The target was DNA primase/helicase Gp4 N-terminal Bacteriophage T7-like domain-containing protein, from Bacteria.

Target sequence: MMNIYQELNMANRDEAVIFLKSLICEKPQPCPICGGKLDFLHKKAKKSNCDWICKECGKRYDTIKILDRINE

Starting nanobody, numbered sequentially along the chain: EVQLVESGGGLVKPGGSLRLSCAASGFTIEDNTMAWFRQAPGKEREFVSKIYKGGNTIYADSVKGRFTISRDNAKNSLYLQMNSLRAEDTAVYYCARYEYTYGRDSFIWGQGTLVTVSS

The two are predicted to dock like this:
Amino acid sequence: MMNIYQELNMANRDEAVIFLKSLICEKPQPCPICGGKLDFLHKKAKKSNCDWICKECGKRYDTIKILDRINE
Amino acid sequence: EVQLVESGGGLVKPGGSLRLSCAASGFTIEDNTMAWFRQAPGKEREFVSKIYKGGNTIYADSVKGRFTISRDNAKNSLYLQMNSLRAEDTAVYYCARYEYTYGRDSFIWGQGTLVTVSS
């Protein structure tokens, strides 16, 4: 299994934290895989509103899962 | 062989400007996501700026508005224009190529170029 930084195509924790903060602030950086635009996956619940999907490549980003992975 | 060679570092006074260059060989910069990172003495390597292969750019908050990442595809080179330099910008600056492949692939790093901002 790849580490979280390889999965995000990121160099280190500093880069991943910057990306994570962009999701939390609802001003997402472009998709780290393809550069496409990220949008909310769900709008029905607060927990679901932390999930993002790339409109171009379909990759999903679970903010809570990412937070847990970078703190392992 | 893939290589990244940074140049353009040096001593500059606060408020000054400096342009870093990164010459790439063994691959085409236009087809890759590229970035600048920096590492100050006693600190961890930190993100500075990224340019996606599609041309979109992002910057760390600490450099936004002062630094500009760019590339010249004809020269296969990545650049970082640094304006309004401050003492806290003192660091070794590294050029990086992103690569995403399951299993083994990782960033390719240059050797770094030192920028010292001092009176």

Every structure and binding effect described here was predicted by computation, not measured.

## Candidate 1

I58L/E99D/F107H gave a large predicted loss against the starting design, which remained the running best. Binder I58 had rested against target Q29 and P30, F107 had covered target A11, and E99 had only grazed target N9. The variant could not be placed reliably, so its contacts were unknown. A more polar ring beside the methyl group of A11 may have contributed.

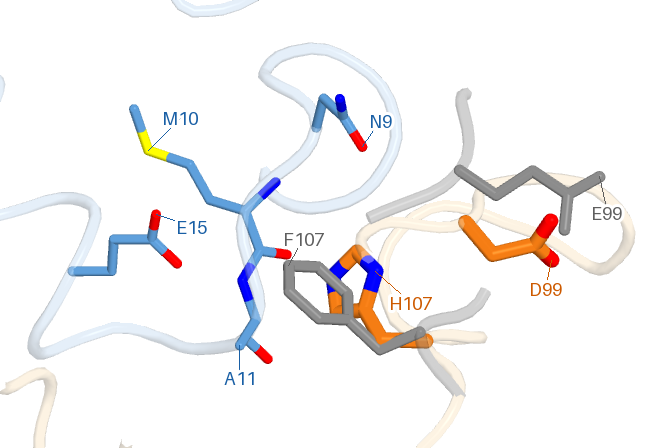
F107H and E99D laid onto the earlier pose near target N9, M10 and A11, with old side chains gray, new ones orange and target residues blue. Each close-up shows one of several predicted models, with close polar atoms joined by dashes; the discussion ignores those that don't recur across predictions.

## Candidate 2

G54N/T101S/D105Y produced a predicted gain and became the running best. None of the replaced residues had made steady contact. In CDR2, the new N54 lay against target G35 and hydrogen-bonded to the backbone of C34 and G35, a natural use of an amide beside an exposed loop. In CDR3, Y105 met target Q6, while S101 still had no steady partner. The added contacts plausibly explained the gain, although no substitution was tested alone.

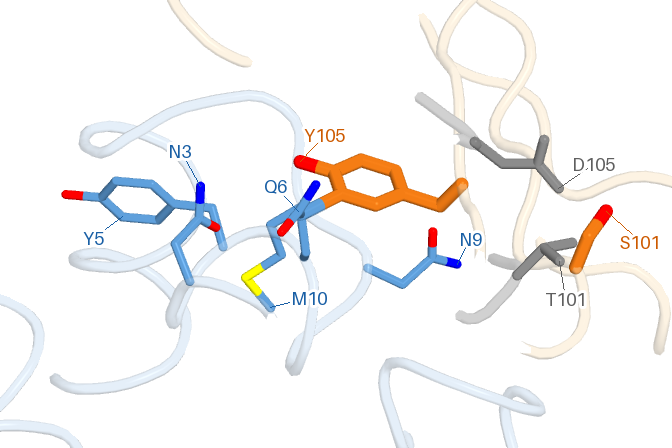
D105Y and T101S with target Y5, Q6, N9 and M10.

## Candidate 3

N54H/I58T/Y100F was strongly disfavored by the calculation. No dependable pose emerged. Histidine may not have reproduced the bonds from binder N54 to the target backbone, and threonine offered less nonpolar surface to target P30. Binder Y100 had only brushed target N9 in the running best, so its contacts said little about the missing hydroxyl.

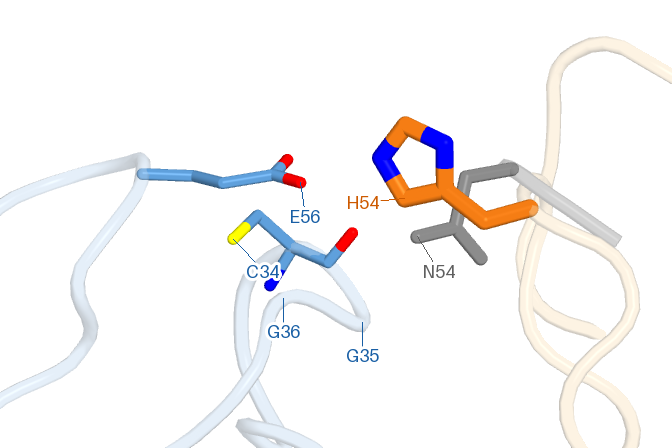
N54H beside target C34, G35 and G36.

## Candidate 4

With K50N/I58S/F107S, the modelled interaction became much weaker. Binder K50 had formed a salt bridge with target E15, which neutral asparagine could not replace. The serines also removed hydrophobic bulk that had faced target Q29 and P30 on one side and M10 and A11 on the other. Any of these changes could have mattered, and the new pose was uncertain.

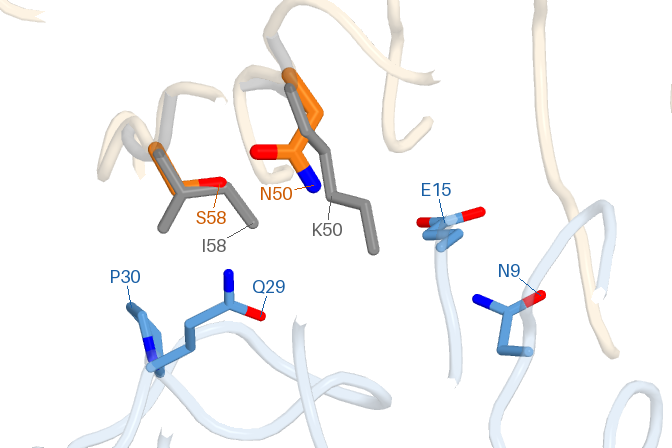
I58S and K50N overlaid on the earlier pose, with target E15, Q29 and P30.

## Candidate 5

Y52L/Y98L/E99W led to a large predicted loss, with no reliable placement. Binder Y52 had lain across target P30, C31, P32 and G35 while hydrogen-bonding to the P30 backbone. Binder Y98 had touched target N9 and hydrogen-bonded to E15. Leucine kept hydrophobic character but lacked the flat ring and hydroxyl that probably suited both sites.

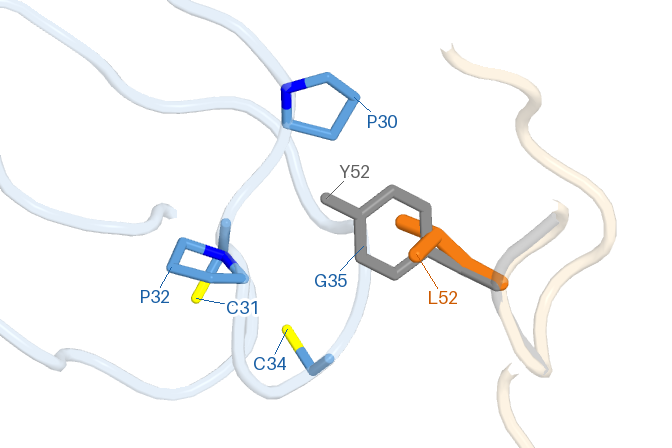
Y52L on the earlier pose, near target P30, C31, P32 and G35.

## Candidate 6

The calculation heavily disfavored N54F/Y98G/F107P and left its binding geometry unresolved. Phenylalanine had no side-chain group to hydrogen-bond with the target backbone at C34 and G35, and glycine removed the side chain that had reached target E15. Glycine and proline together may also have altered the shape of CDR3.

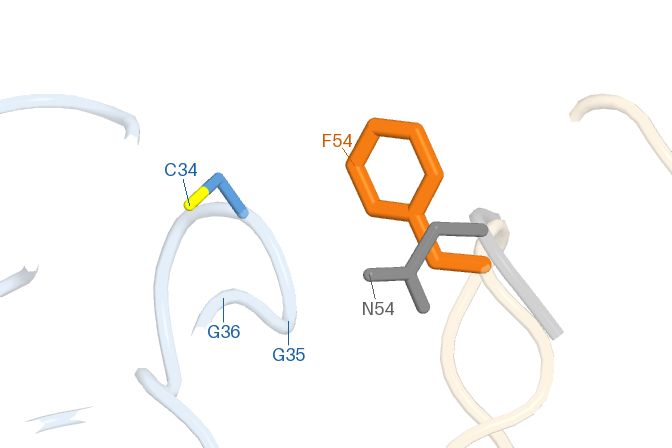
N54F with target C34, G35 and G36.

## Candidate 7

Y52E/N54S/Y98K weakened the modelled interaction sharply. Glutamate introduced a charge where the binder's ring had met target P30 and P32, and serine shortened the reach toward target G35. Lysine might in principle have paired with target E15, but there was no trustworthy pose to show such a bridge.

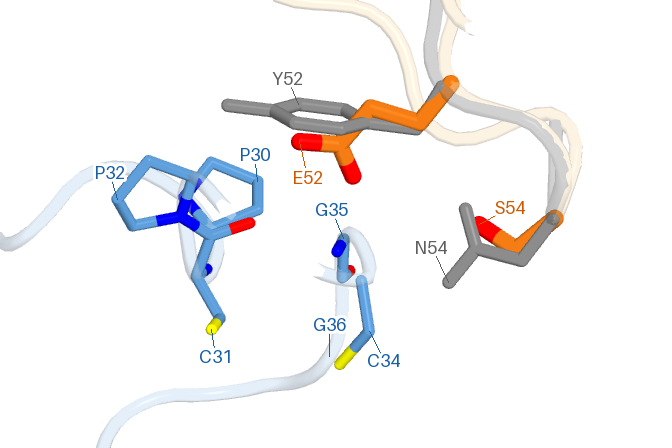
Y52E and N54S superimposed on the earlier pose, with target P30, P32, C34 and G35.

## Candidate 8

A large predicted loss followed N54G/I58L/F107L. Returning to glycine removed the amide that had bonded to target C34 and G35. Both leucines preserved hydrophobicity but changed the shapes offered to target P30 and A11. With the variant's position unsettled, the contacts could not apportion the loss.

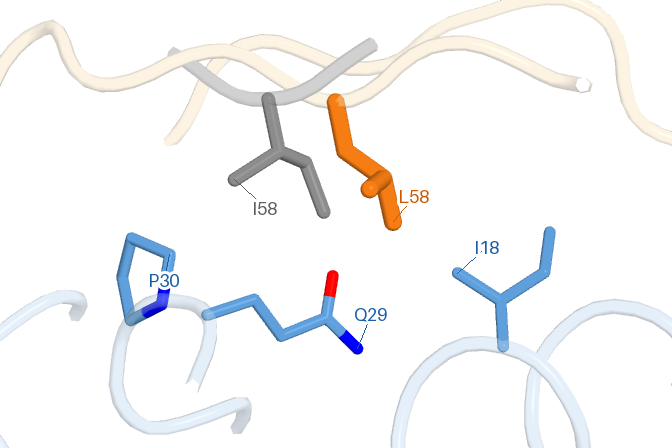
I58L near target I18, Q29 and P30.

## Candidate 9

Y105I/F107Y was disfavored by a wide margin in the calculation. Binder Y105 had leaned on target Q6, and F107 on target M10 and A11, but the new contacts could not be established. Losing the ring at 105, or adding a hydroxyl beside nonpolar side chains at 107, could have been costly.

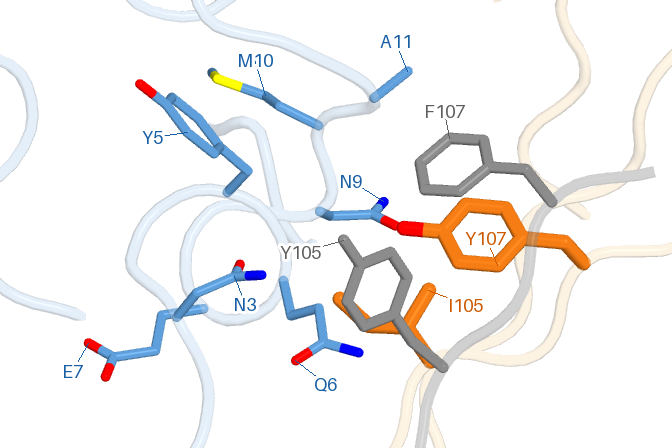
Y105I and F107Y with target Q6, N9, M10 and A11.

## Candidate 10

N56H/F107W made the modelled interaction far weaker and yielded no credible pose. Binder N56 had hydrogen-bonded to the backbone of target G35, a geometry that histidine may not have matched. Tryptophan may also have been too bulky beside target M10 and A11.

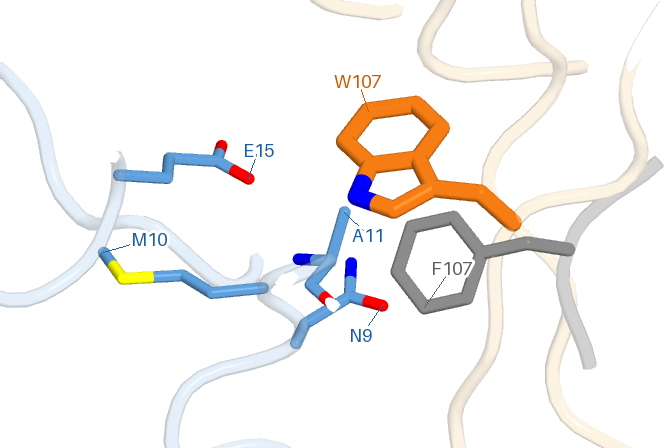
F107W laid onto the earlier pose, near target M10, A11 and E15.

## Candidate 11

For Y52A/Y98V/E99I, the predicted loss was large and the pose indeterminate. As in candidate 5, aliphatic residues replaced the tyrosines that had bonded to target P30 and E15. This again suggested that hydrophobicity alone was insufficient, though both candidates also changed binder position 99.

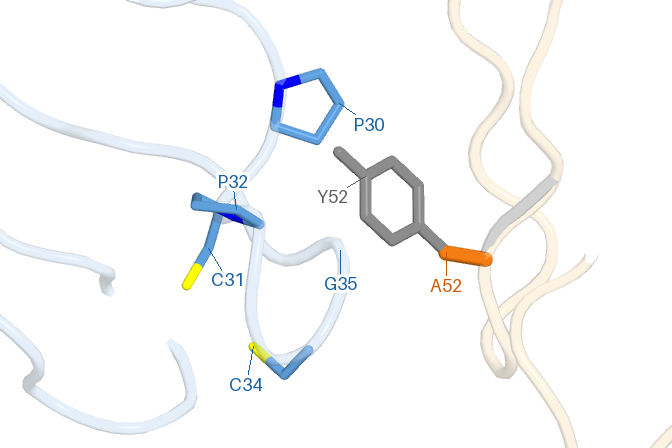
Y52A overlaid on the earlier pose, with target P30, C31, P32 and G35.

## Candidate 12

N54D/F107L was strongly disfavored by the calculation, which found no clear placement. Aspartate resembles asparagine in size, but its charged side chain cannot donate a hydrogen bond, a likely drawback near the backbone carbonyls of target C34 and G35. As in candidate 8, the effect of leucine at 107 could not be separated from the removal of binder N54.

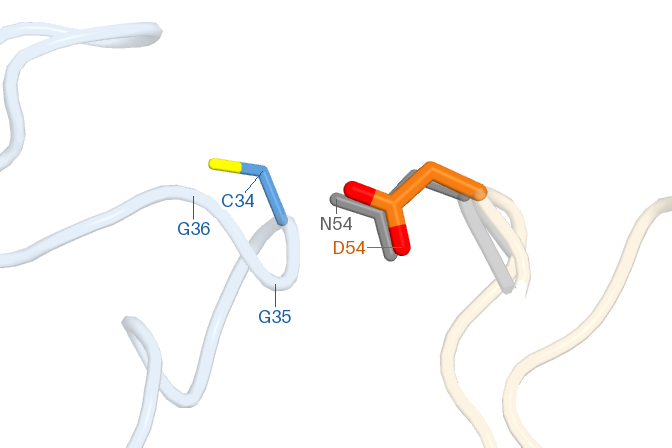
N54D on the earlier pose, beside target C34, G35 and G36.

## Candidate 13

The modelled interaction became much weaker with Y52R/N56S/E99Y. Binder Y52 and N56 had both held the target loop running from P30 to G35, and flexible arginine and shorter serine may have fitted it poorly. The pose was too uncertain to show what tyrosine did near target N9.

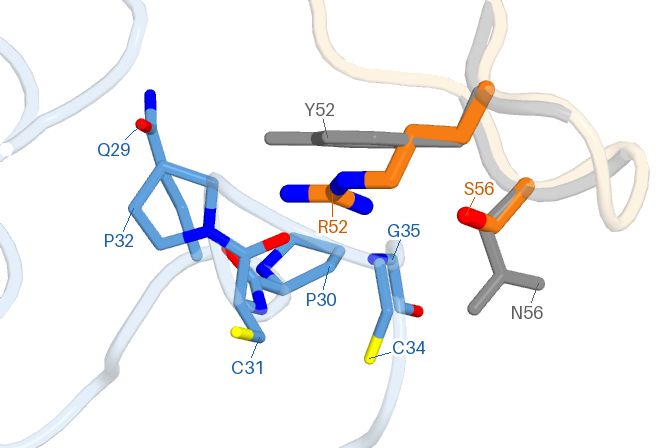
Y52R and N56S superimposed on the earlier pose, with target P30, P32 and G35.

## Candidate 14

E99N/F107L brought a large predicted gain and became the running best, keeping the substitutions of candidate 2. Binder N99 only grazed target N9, as glutamate had, while L107 kept the contact with target A11 and gave up M10. These local contacts did not explain the gain.

Elsewhere, binder F37 gained contact with target E15, Y98 with target M10, and Y100 with target E7, while binder Y52 lost target C31. Removing a charge and trimming a ring may have let CDR3 settle better, but neither substitution could be credited alone.

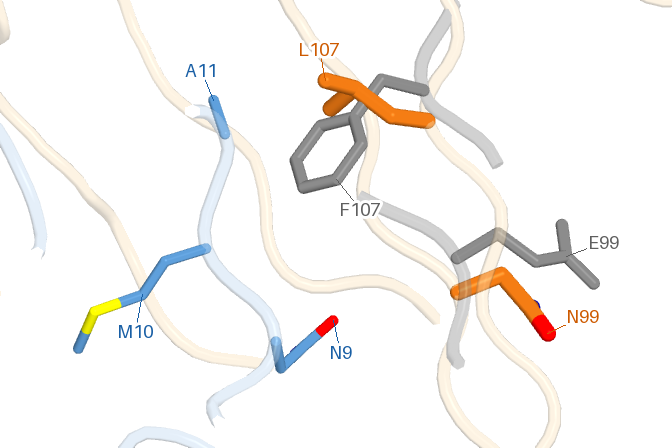
F107L and E99N with target N9, M10 and A11.

## Candidate 15

N54Q/I58N showed a large predicted loss against the new running best and could not be positioned reliably. Glutamine kept the amide that had bonded to the backbone of target G35, but on a longer arm that may have overshot. Asparagine at 58 put a polar group where isoleucine had covered target Q29 and P30.

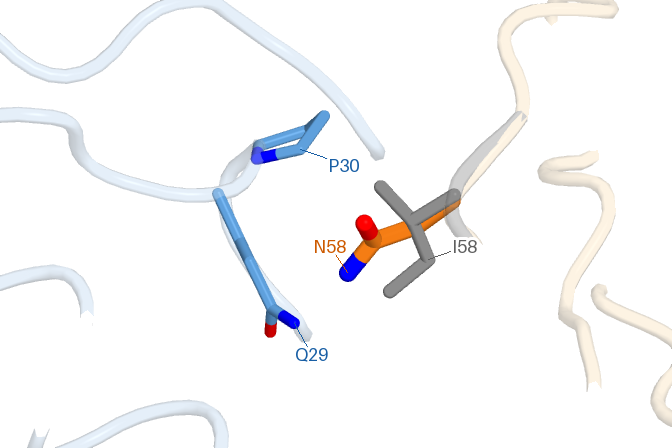
I58N laid onto the earlier pose, beside target Q29 and P30.

## Candidate 16

The calculation strongly disfavored T33I/N54G/N99E, leaving the new contacts undefined. Binder T33 had made no steady contact, and the other substitutions removed the amide facing target G35 and restored the charge near target N9. As in candidates 8 and 12, L107 fared badly when E99 was present and N54 absent, so its value may have depended on either position.

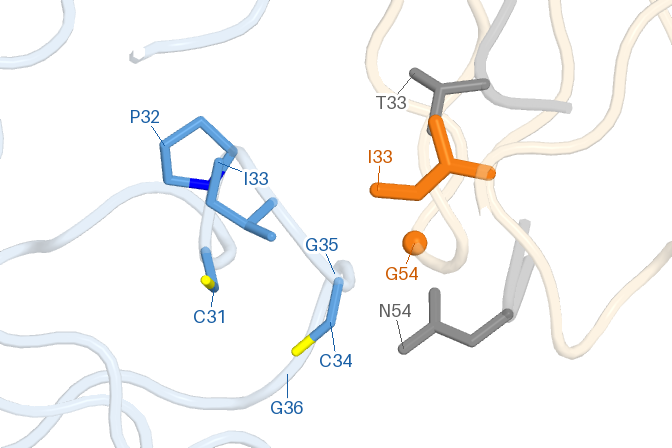
T33I and N54G with target P32, I33, C34 and G35.

## Candidate 17

N54Y/Y98V left the modelled interaction far weaker, without a dependable pose. Binder Y98 had spanned target N9, M10 and E15, and valine could supply neither that reach nor the hydrogen bond to E15. Tyrosine at 54 may additionally have crowded target G35.

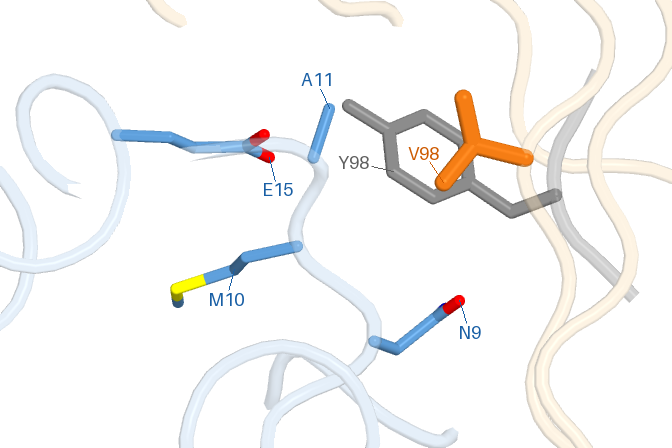
Y98V near target N9, M10, A11 and E15.

## Candidate 18

Y98I/Y100K resulted in a large predicted loss. Isoleucine lacked the hydroxyl that had bonded to target E15, while lysine replaced a ring that by then rested against target E7, N9 and I33. Any attraction between lysine and E7 apparently did not compensate, although the pose was too doubtful to inspect.

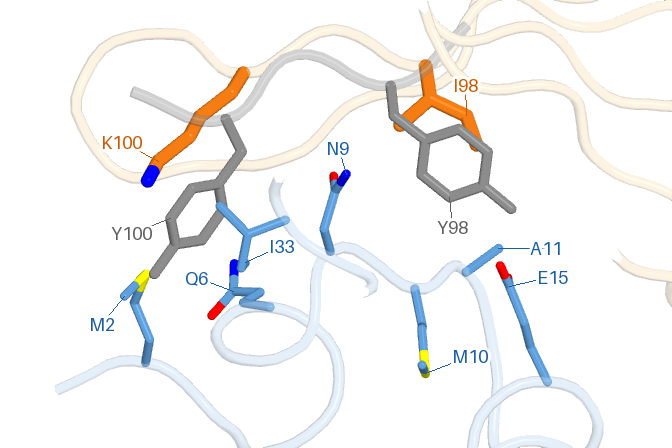
Y98I and Y100K with target N9, M10, E15 and I33.

## Candidate 19

Y98V/Y100F/Y105S was heavily disfavored by the calculation. Binder V98 and F100 both formed backbone hydrogen bonds with target N9 and touched M10, and F100 also lay against target Q6 and N9. However, binder positions 98 and 37 both lost contact with target E15. S105 had no steady partner, whereas Y105 had covered target Q6, N9 and M10 and bonded to the M10 backbone. The new backbone bonds seemingly could not offset these losses.

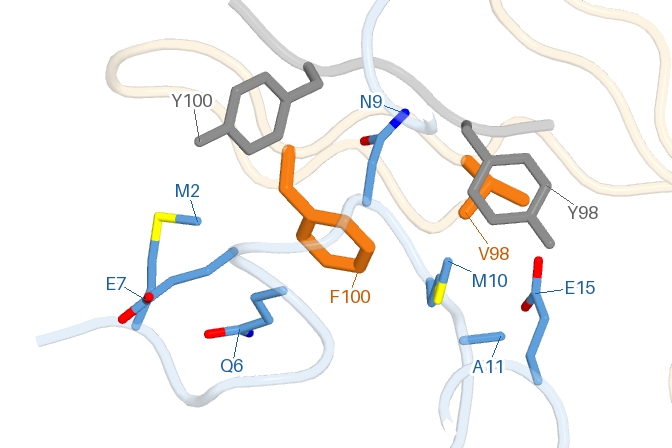
Y100F and Y98V with target Q6, N9, M10 and E15.

## Design and guidance

The overall best was candidate 14, which carried G54N/E99N/T101S/D105Y/F107L. It showed a large predicted gain over the start and a confidently modelled interface.

Final sequence: EVQLVESGGGLVKPGGSLRLSCAASGFTIEDNTMAWFRQAPGKEREFVSKIYKNGNTIYADSVKGRFTISRDNAKNSLYLQMNSLRAEDTAVYYCARYNYSYGRYSLIWGQGTLVTVSS

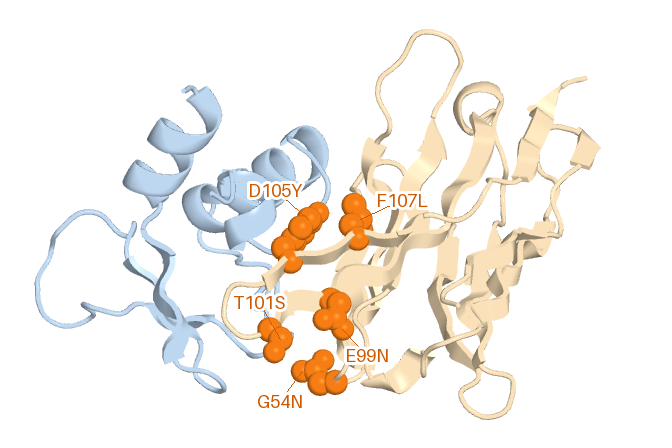
The whole final complex, with the target pale blue, the binder pale orange and side chains that differ from the start as orange spheres.

Along the target loop from Q29 to G35, the predictions favored a binder with tyrosine at 52 and isoleucine at 58 against the proline-rich surface, and short amides at 54 and 56 for the exposed backbone. At target E15, they favored a positive charge from binder K50 and a ring and hydroxyl from Y98. Along target Q6 to A11, they favored tyrosines at 100 and 105, with neutral N99 and aliphatic L107 taken as a pair.

The binder framework also carried part of the modelled interface: F37 and W109 met target A11, R45 bonded to target N12, and F47 engaged target D14, E15 and I18. These framework positions were never varied.

The predictions disfavored every combination that replaced binder K50, Y52, N54, N56, I58, Y98, Y100 or Y105, even conservatively, or put a polar residue, a bulkier ring or proline at 107. Because substitutions always came in groups, these preferences applied to combinations rather than proven individual requirements. Overall, the predictions favored preserving the hydrogen-bonding side chains and adding contacts from previously idle positions nearby.